# Mutations in a helical minibinder against a CBS domain-containing protein

An aspartate in a target loop, flanked by a leucine and an arginine, placed a negative charge beside a hydrophobic helical surface. The target was a CBS domain-containing protein from a Verrucomicrobiota bacterium, and the binder was a 91-residue design with three helices. All structures and binding outcomes here were computed predictions, and none was measured experimentally.

Target sequence: MIHNVVDFRSVKVRDVMLPSAKVVALPPDASTREAVELSASSGLDRLPVITSGGQPAGLINVLDILLEQNGNKPLANYIRRIVTTNEEESAYRVVQQLRAARLGLAAVLDRRKNFCGIVTLEDLVRYLVSSSEARA

Starting binder: MSSRIKRRLEELELYGDYFAGSNDLAGVEIAREALAQMIDVIDELLARFDDGDRDRVPRIVLLRMRRRLKRELRETERAYRRLRRRRRRRR

This is the structural model for those sequences.
């Protein structure tokens, strides 16, 4: 029996990413309360902000909201720039890039620069470890 | 409270949201400090929230974040011990 051997260096971001149809995201006009509630229900510490046109507009680190007890600032005050990668990029290379930059999440774009998913550093590492091991 | 964490991270020259990936002793020491400061702030916030209905959702998020940051700190401390042993063996 010939095994299909997956070289972890050949794994693409699109093999690991959460596709955009399944992404938990906020619209830009959401409230900070909605952001915290979505974080609690989704289990995500960072939430992408996606426009009505389906493009990434930024990232919310929910801790930034929780650190400010004032409660009334618009979500826009907390929107940070989201780092992007390409769905054809090597998953291994994106792990190295995210670790070097100390970032835990990237948005994924297709060849036409349309948003097609997200990746987290944990998901990339988990997939690469699982696909590279003769697991017993 | 936000300015206190931001000021501390700027003093450490750290920008980002994931610190456990450093592969040299200097970077690991900085990551340990950043992680410890973030955990301390979360503990301070948790001490201010009680179990009332309006605080329940923020507490869920903070407890989860605390757990993740503690895991990153343990990973960073293990990396420190490996790198320190490697340096000593080069004598």
């Amino acid at each position: 029996m010939i095994h299909n051997v997956v070289d972890f260096r050949s794994v693409k971001v699109r093999d690991v990413m959460l596709p955009s149809a399944k992404v938990v995201a906020l619209p830009p006009d959401a409230s900070t309360r909605e952001a915290v509630e979505l974080s609690a229900s989704s289990g995500l510490d960072r939430l992408p902000v996606i426009t009505s046109g389906g493009q990434p507009a930024g990232l919310i680190n929910v801790l930034d909201i929780l650190l400010e007890q004032n409660g009334n600032k618009p979500l826009a005050n907390y929107i940070r720039r989201i780092v992007t990668t390409n769905e054809e990029e090597s998953a291994y290379r994106v792990v190295q890039q995210l670790r070097a930059a100390r970032l835990g999440l990237a948005a994924v774009l297709d060849r036409r620069k349309n948003f097609c998913g997200i990746v987290t550093l944990e998901d990339l590492v988990r997939y690469l470890v699982s696909s590279s091991e003769a697991r017993a | 409270m936000s300015s206190r964490i931001k000021r501390r991270l700027e003093e450490l020259e750290l920008y980002g949201d994931y610190f456990a990936g450093s592969n040299d002793l200097a970077g690991v020491e900085i990551a340990r400090e950043a992680l410890a400061q973030m955990i301390d702030v979360i503990d301070e916030l948790l001490a201010r929230f009680d179990d009332g209905d309006r605080d329940r959702v923020p507490r869920i998020v903070l407890l989860r974040m605390r757990r993740r940051l503690k895991r990153e700190l343990r990973e960073t401390e293990r990396a420190y011990r490996r790198l320190r042993r490697r340096r000593r063996r080069r004598r």

Each round mutated the template, meaning the best design so far, and mutations were carried forward only where stated. Residues belong to the binder unless assigned to the target.

## The aspartate site and its surroundings

Round 1 introduced L12A+M65H. L12 had no stable contact, while M65 in helix 3 lay against target D45, V62 and L63. The variant was predicted to be a poorer binder than the template. The binder shifted, and H65 hydrogen-bonded to target D45 but lost target V62. The polar bond may not have repaid the lost hydrophobic contact, although L12A could have contributed.

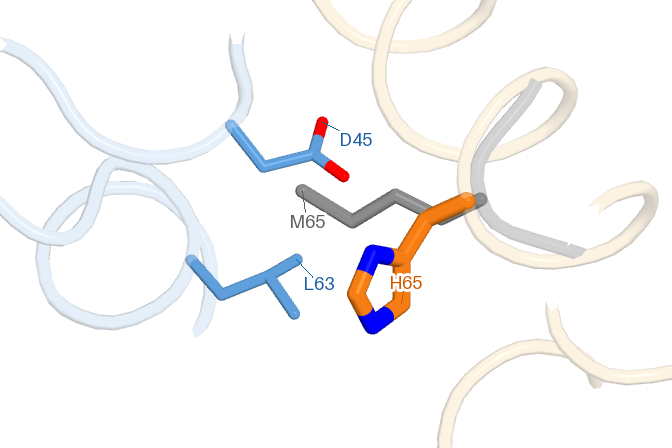
M65H beside target D45 and L63, with the old side chain gray, the new one orange and target residues blue. Only one of the repeated predictions is pictured each time, with dashes for its possible hydrogen bonds; the description keeps to bonds found in a majority of the models.

In round 2, L14S+G27D+R71N altered each helix. L14 rested on target R102, G27 grazed it, and R71 grazed target E122. With these mutations, binding was expected to be comparable. S14 only brushed target R99 and R102, and the other two made no lasting contact, suggesting that the original contacts contributed little.

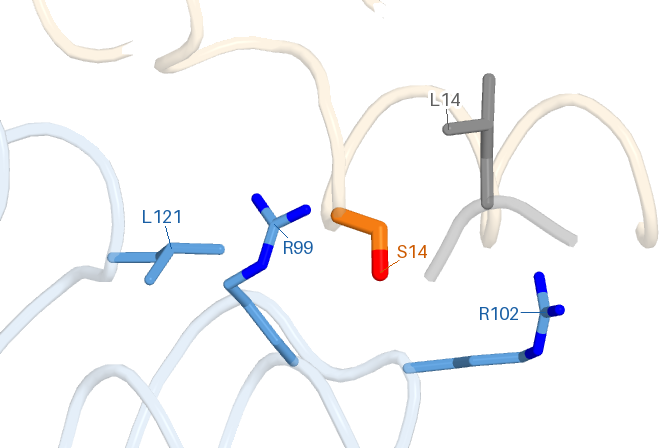
L14S near target R99, R102 and L121.

Round 3 tested E10H+G21H. E10 in helix 1 had no regular partner, and loop residue G21 lightly touched target R99. In the prediction, this variant bound about equally well. The binder moved, H21 met target V125, and Y18 exchanged target L103 for R99, so gains and losses may have balanced.

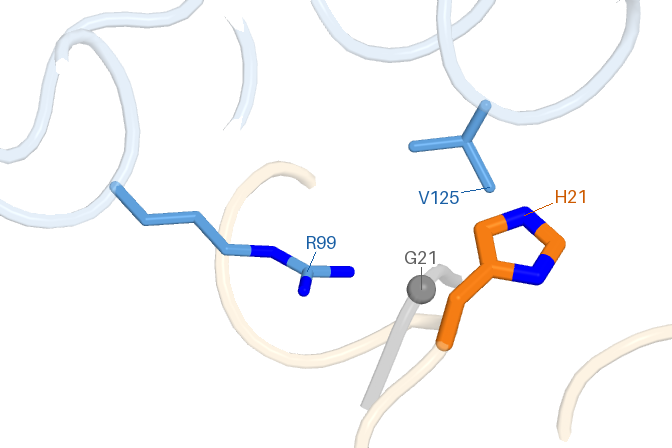
G21H near target R99 and V125.

Round 4, G21H+M65H, replaced the glycine near target R99 and the methionine against target D45, V62 and L63. Predicted affinity went down. In a shifted pose, H21 found no steady partner, and H65 again bonded to target D45 without reaching V62. The resemblance to round 1 cast suspicion on M65H.

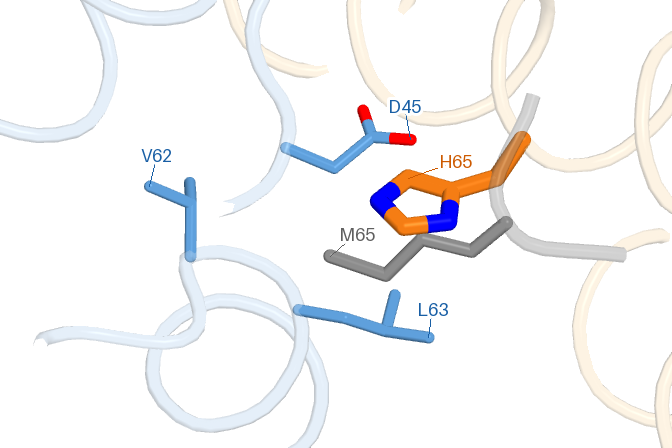
M65H with target D45, V62 and L63.

Round 5 made R48S+L62W, where R48 in helix 2 had contacted target Q69 and L62 in helix 3 had contacted target L66. Modelling suggested far poorer binding. W62 spread over target L63, L66 and L67, but the pose changed, S48 made no stable contact, and L45 left target L67. The indole may have been too bulky for this seam.

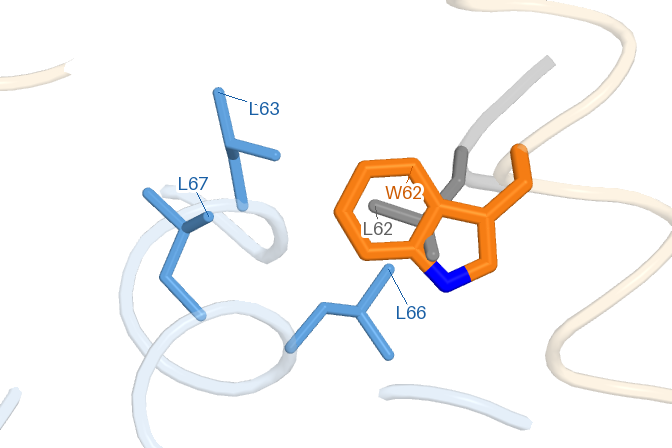
L62W against target L63, L66 and L67.

## The faces of helices 1 and 3

Round 6 introduced L14F+Y15L+E72R. L14 lay on target R102, Y15 skimmed target A101 and R102, and E72 had no steady partner. Next to the template, the variant was predicted to bind better, and it became the template. F14 retained target R102, L15 made no lasting contact, and R72 formed a salt bridge with target E122. Elsewhere, K6 and E10 reached target D64 and R80, respectively. The charge reversal plausibly helped, but no mutation was isolated.

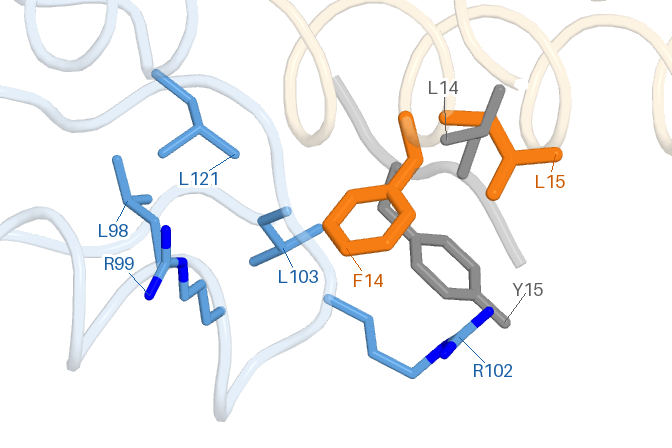
L14F+Y15L near target R99, R102 and L121.

Round 7 tested Y18A+V61Y+M65S. Y18 had touched target R99 and L121; V61, target S39, A40 and L66; and M65, target D45, V62 and L63. The computed result was likely on par with the template. A18 kept target L121, while Y61 and S65 both hydrogen-bonded to target D45. Y61 also covered target V62 and L63, perhaps filling the space vacated by methionine.

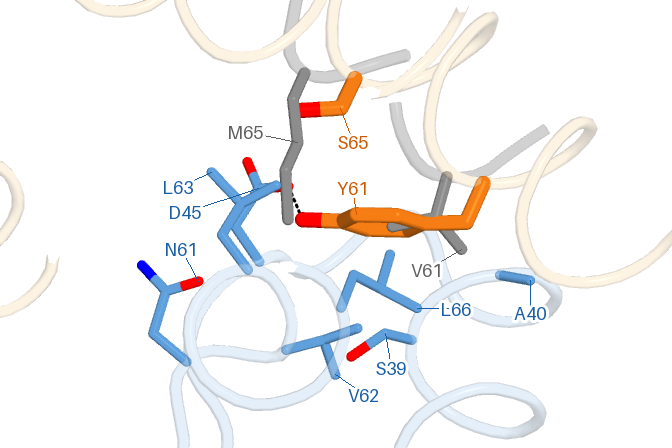
V61Y+M65S with target D45, V62, L63 and L66.

Round 8 made K6N+D17Y+R64A. K6 had contacted target D64, and D17 had paired with target R46. R64 had formed a salt bridge with target D45 and hydrogen bonds to target S39 and the L44 backbone. With these changes, binding was expected to be much poorer. N6 bonded to target D64 and Y17 touched target E122, but A64 had no stable contact. Losing both salt bridges was a plausible cause.

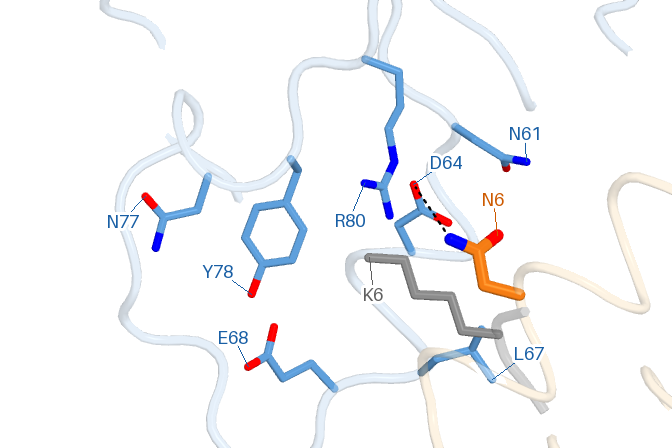
K6N near target D64, L67 and R80.

In round 9, G21I+V61S+E75Y replaced a glycine grazing target V129, a valine against target S39, A40 and L66, and a glutamate paired with target R126. The variant bound far worse in the prediction. I21 and Y75 reached target V125 and V129, respectively. S61 hydrogen-bonded to target S39 and left L66, while R64 lost its bonds to target S39 and L44. Serine may have competed with the arginine while removing hydrophobic contact.

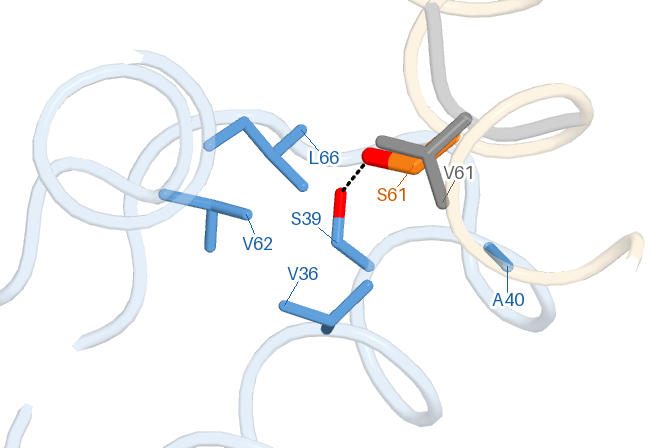
V61S beside target S39, A40 and L66.

## The aspartate loop and the leucine-rich helix

Round 10, R64T+E75H, changed the arginine bonded to target S39, L44 and D45 and the glutamate paired with target R126. Computed affinity fell. T64 touched only target G43, and H75 had no persistent partner. Threonine was probably too short, and lacked the charge, to reproduce the arginine's network, though the lost bridge at position 75 could also have mattered.

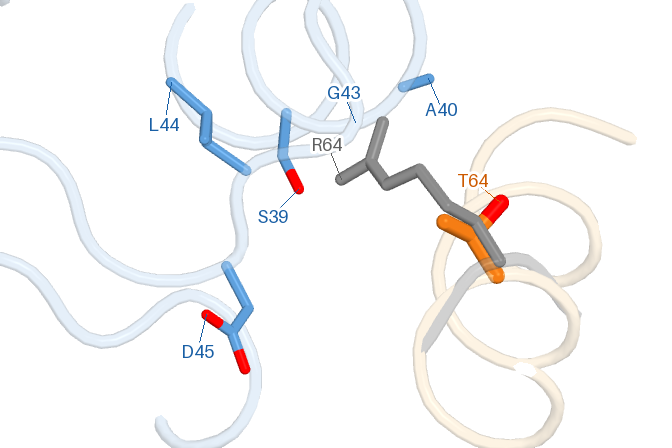
R64T with target S39, G43, L44 and D45.

Round 11 introduced K6I+M65F, at the lysine against target D64 and the methionine against target D45, V62 and L63. The calculation suggested much poorer binding. I6 turned to target L67, and F65 kept target D45 and L63 but missed V62. Like histidine, a rigid phenyl ring may have fitted less well than flexible methionine, although K6I was not excluded as a cause.

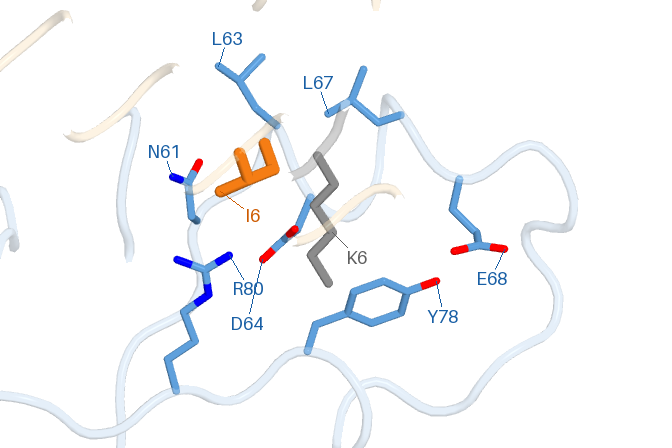
K6I near target L63, D64 and L67.

Round 12 tested K6L+R68L. K6 had touched target D64, while R68 had bonded to the target G43 backbone and paired with target D45. Compared with the template, the variant was predicted to bind far worse. L6 contacted target D64 and L67, but L68 was disengaged and R64 lost its bond to target L44. Removing positive charges beside target aspartates probably outweighed the added hydrophobic contact.

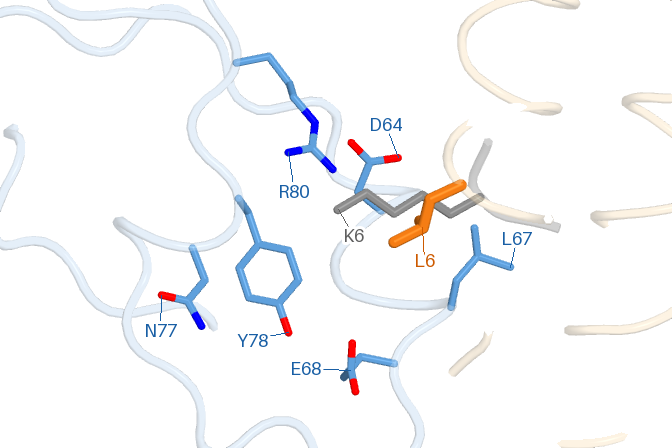
K6L beside target D64 and L67.

In round 13, R48Q+R64L replaced an arginine brushing target L67 and Q69 and another bonded to target S39, L44 and D45. The variant was modelled as a poorer binder than the template. Q48 hydrogen-bonded to target Q69, and L64 rested on target A40. Neither contact appeared to compensate for the lost polar network.

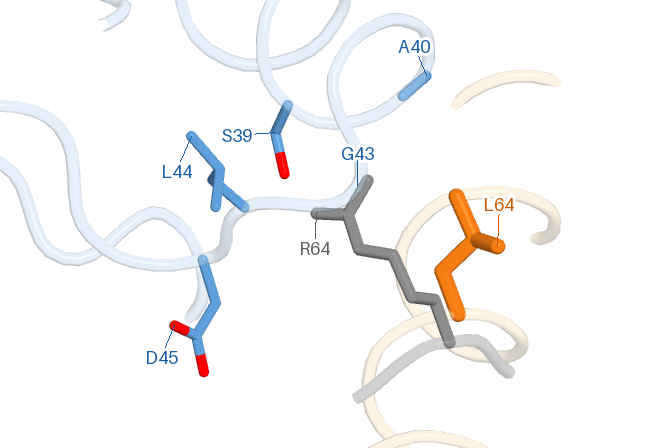
R64L with target S39, A40 and D45.

## The edges of the interface

Round 14 made S2V+A20R+V57I. S2 had grazed target E68, A20 had grazed target E122 and V125, and V57 had sat against target V36 and E37. With these mutations, binding was expected to be poorer. V2 settled on target E68, I57 kept the valine's partners, and R20 paired with target E122 but approached target R126. Repulsion was possible, but the contacts did not clearly explain the result.

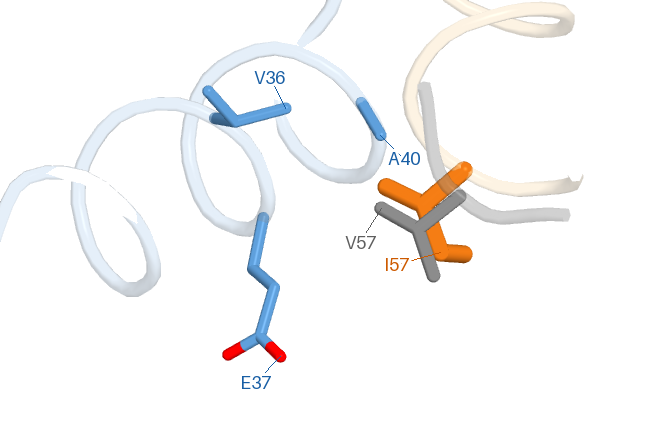
V57I against target V36, E37 and A40.

Round 15, R72H+E75M, changed the residues salt-bridged to target E122 and R126, respectively. The variant bound worse, according to the prediction. H72 still touched target E122 without an ion pair, and M75 only skimmed target R126. Complementary charges seemed to suit this target helix better than largely neutral side chains.

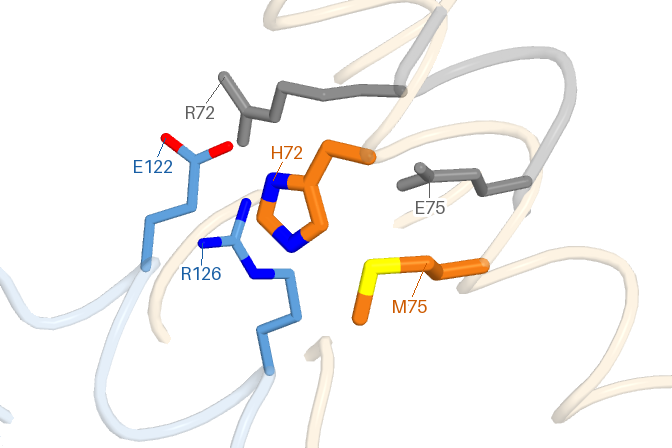
R72H+E75M beside target E122 and R126.

Round 16 introduced S2F+L62F, where S2 had lightly touched target E68 and L62 had lain on target L66. Predicted affinity dropped sharply. F2 reached target L67 and Q69, and F62 added target L63, but the binder shifted and helix 1 contacts with target N61, L67 and R80 were disrupted. As in round 5, an aromatic ring at position 62 may have displaced the binder.

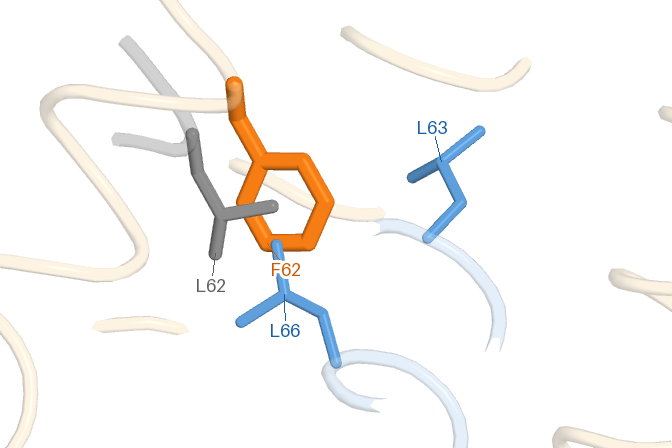
L62F against target L63 and L66.

## Around target D64 and R80

Round 17 tested R4E+E10N. R4 had no steady contact, while E10 lay against target R80 and near the like-charged target D64. Modelling suggested unchanged binding. E4 remained unengaged, N10 hydrogen-bonded to target R80, and K6 paired with target E68. Relieving the repulsion was apparently insufficient, unless R4E offset a gain.

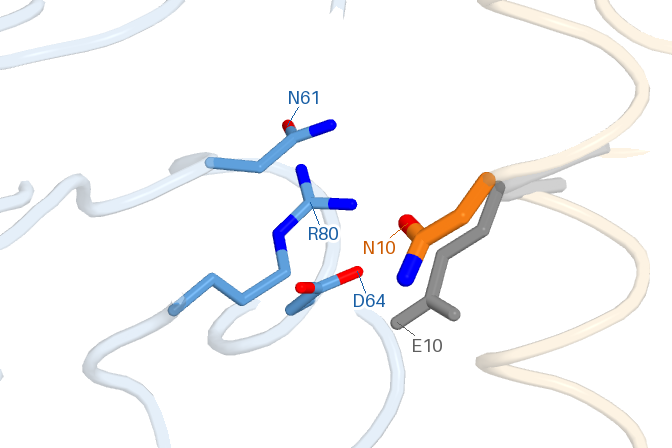
E10N near target N61, D64 and R80.

Round 18 applied E10H+G21H to the current template, in which E10 lay by target D64 and R80 and G21 grazed target V129. Relative to that template, the variant was predicted to bind better, and it was carried forward. H10 hydrogen-bonded to target D64 and R80, while H21 bonded to target E122 and lay along target V125, R126 and V129. These bonds had been absent in round 3, so the round 6 mutations probably positioned the histidines to make them.

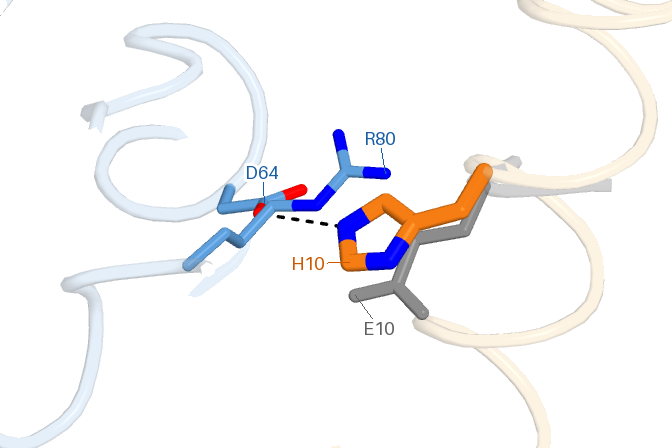
E10H with target D64 and R80.

Round 19 made L45A+M65H. L45 in helix 2 had covered target L66 and L67, and M65 had covered target D45, V62 and L63. The prediction was for a poorer binder than the template. A45 scarcely reached target L67, and H65 again missed target V62, so reduced hydrophobic contact at either position could have been responsible.

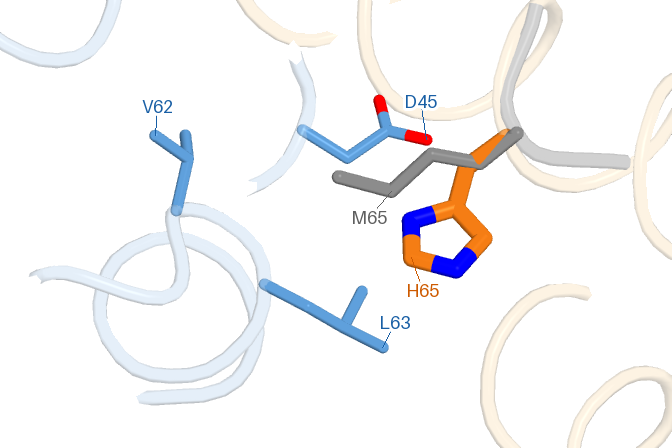
M65H beside target D45, V62 and L63.

## The interface as a whole

The best design came from round 18. It carried E10H+L14F+Y15L+G21H+E72R, had a confidently modelled interface and was predicted to bind better than the starting binder.

Final binder: MSSRIKRRLHELEFLGDYFAHSNDLAGVEIAREALAQMIDVIDELLARFDDGDRDRVPRIVLLRMRRRLKRRLRETERAYRRLRRRRRRRR

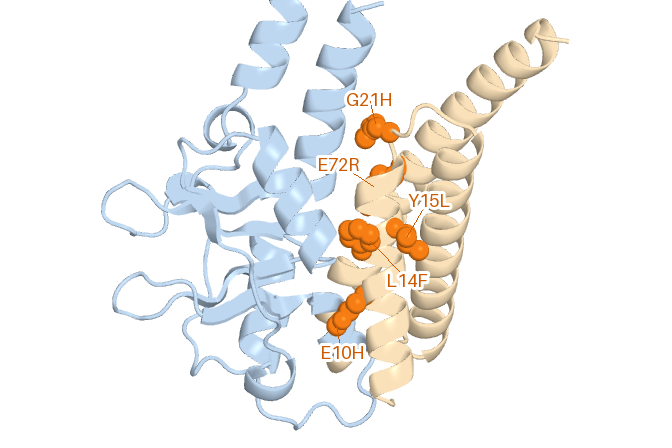
The final complex, with the target pale blue, the binder pale orange and side chains that differ from the start as orange spheres.

The predictions favored arginines at binder positions 64 and 68, where they could pair with target D45 and bond to the nearby backbone. Beside them, they favored aliphatic side chains, L45, V61, L62 and M65, over the target's V62, L63, L66 and L67 surface. Replacement of M65 was tolerated only in the variant where Y61 covered the same patch.

Farther out, the favored arrangement placed R72 against target E122 and F14 against target R102. In that setting, histidines at positions 10 and 21 supplied hydrogen bonds to charged target residues.

The predictions disfavored variants with aromatic rings at 62 or 65, serine at 61, or neutral replacements for K6, R64, R68 or E75, even when new contacts appeared. Because mutations were always made in groups, these preferences for individual positions remain inferences.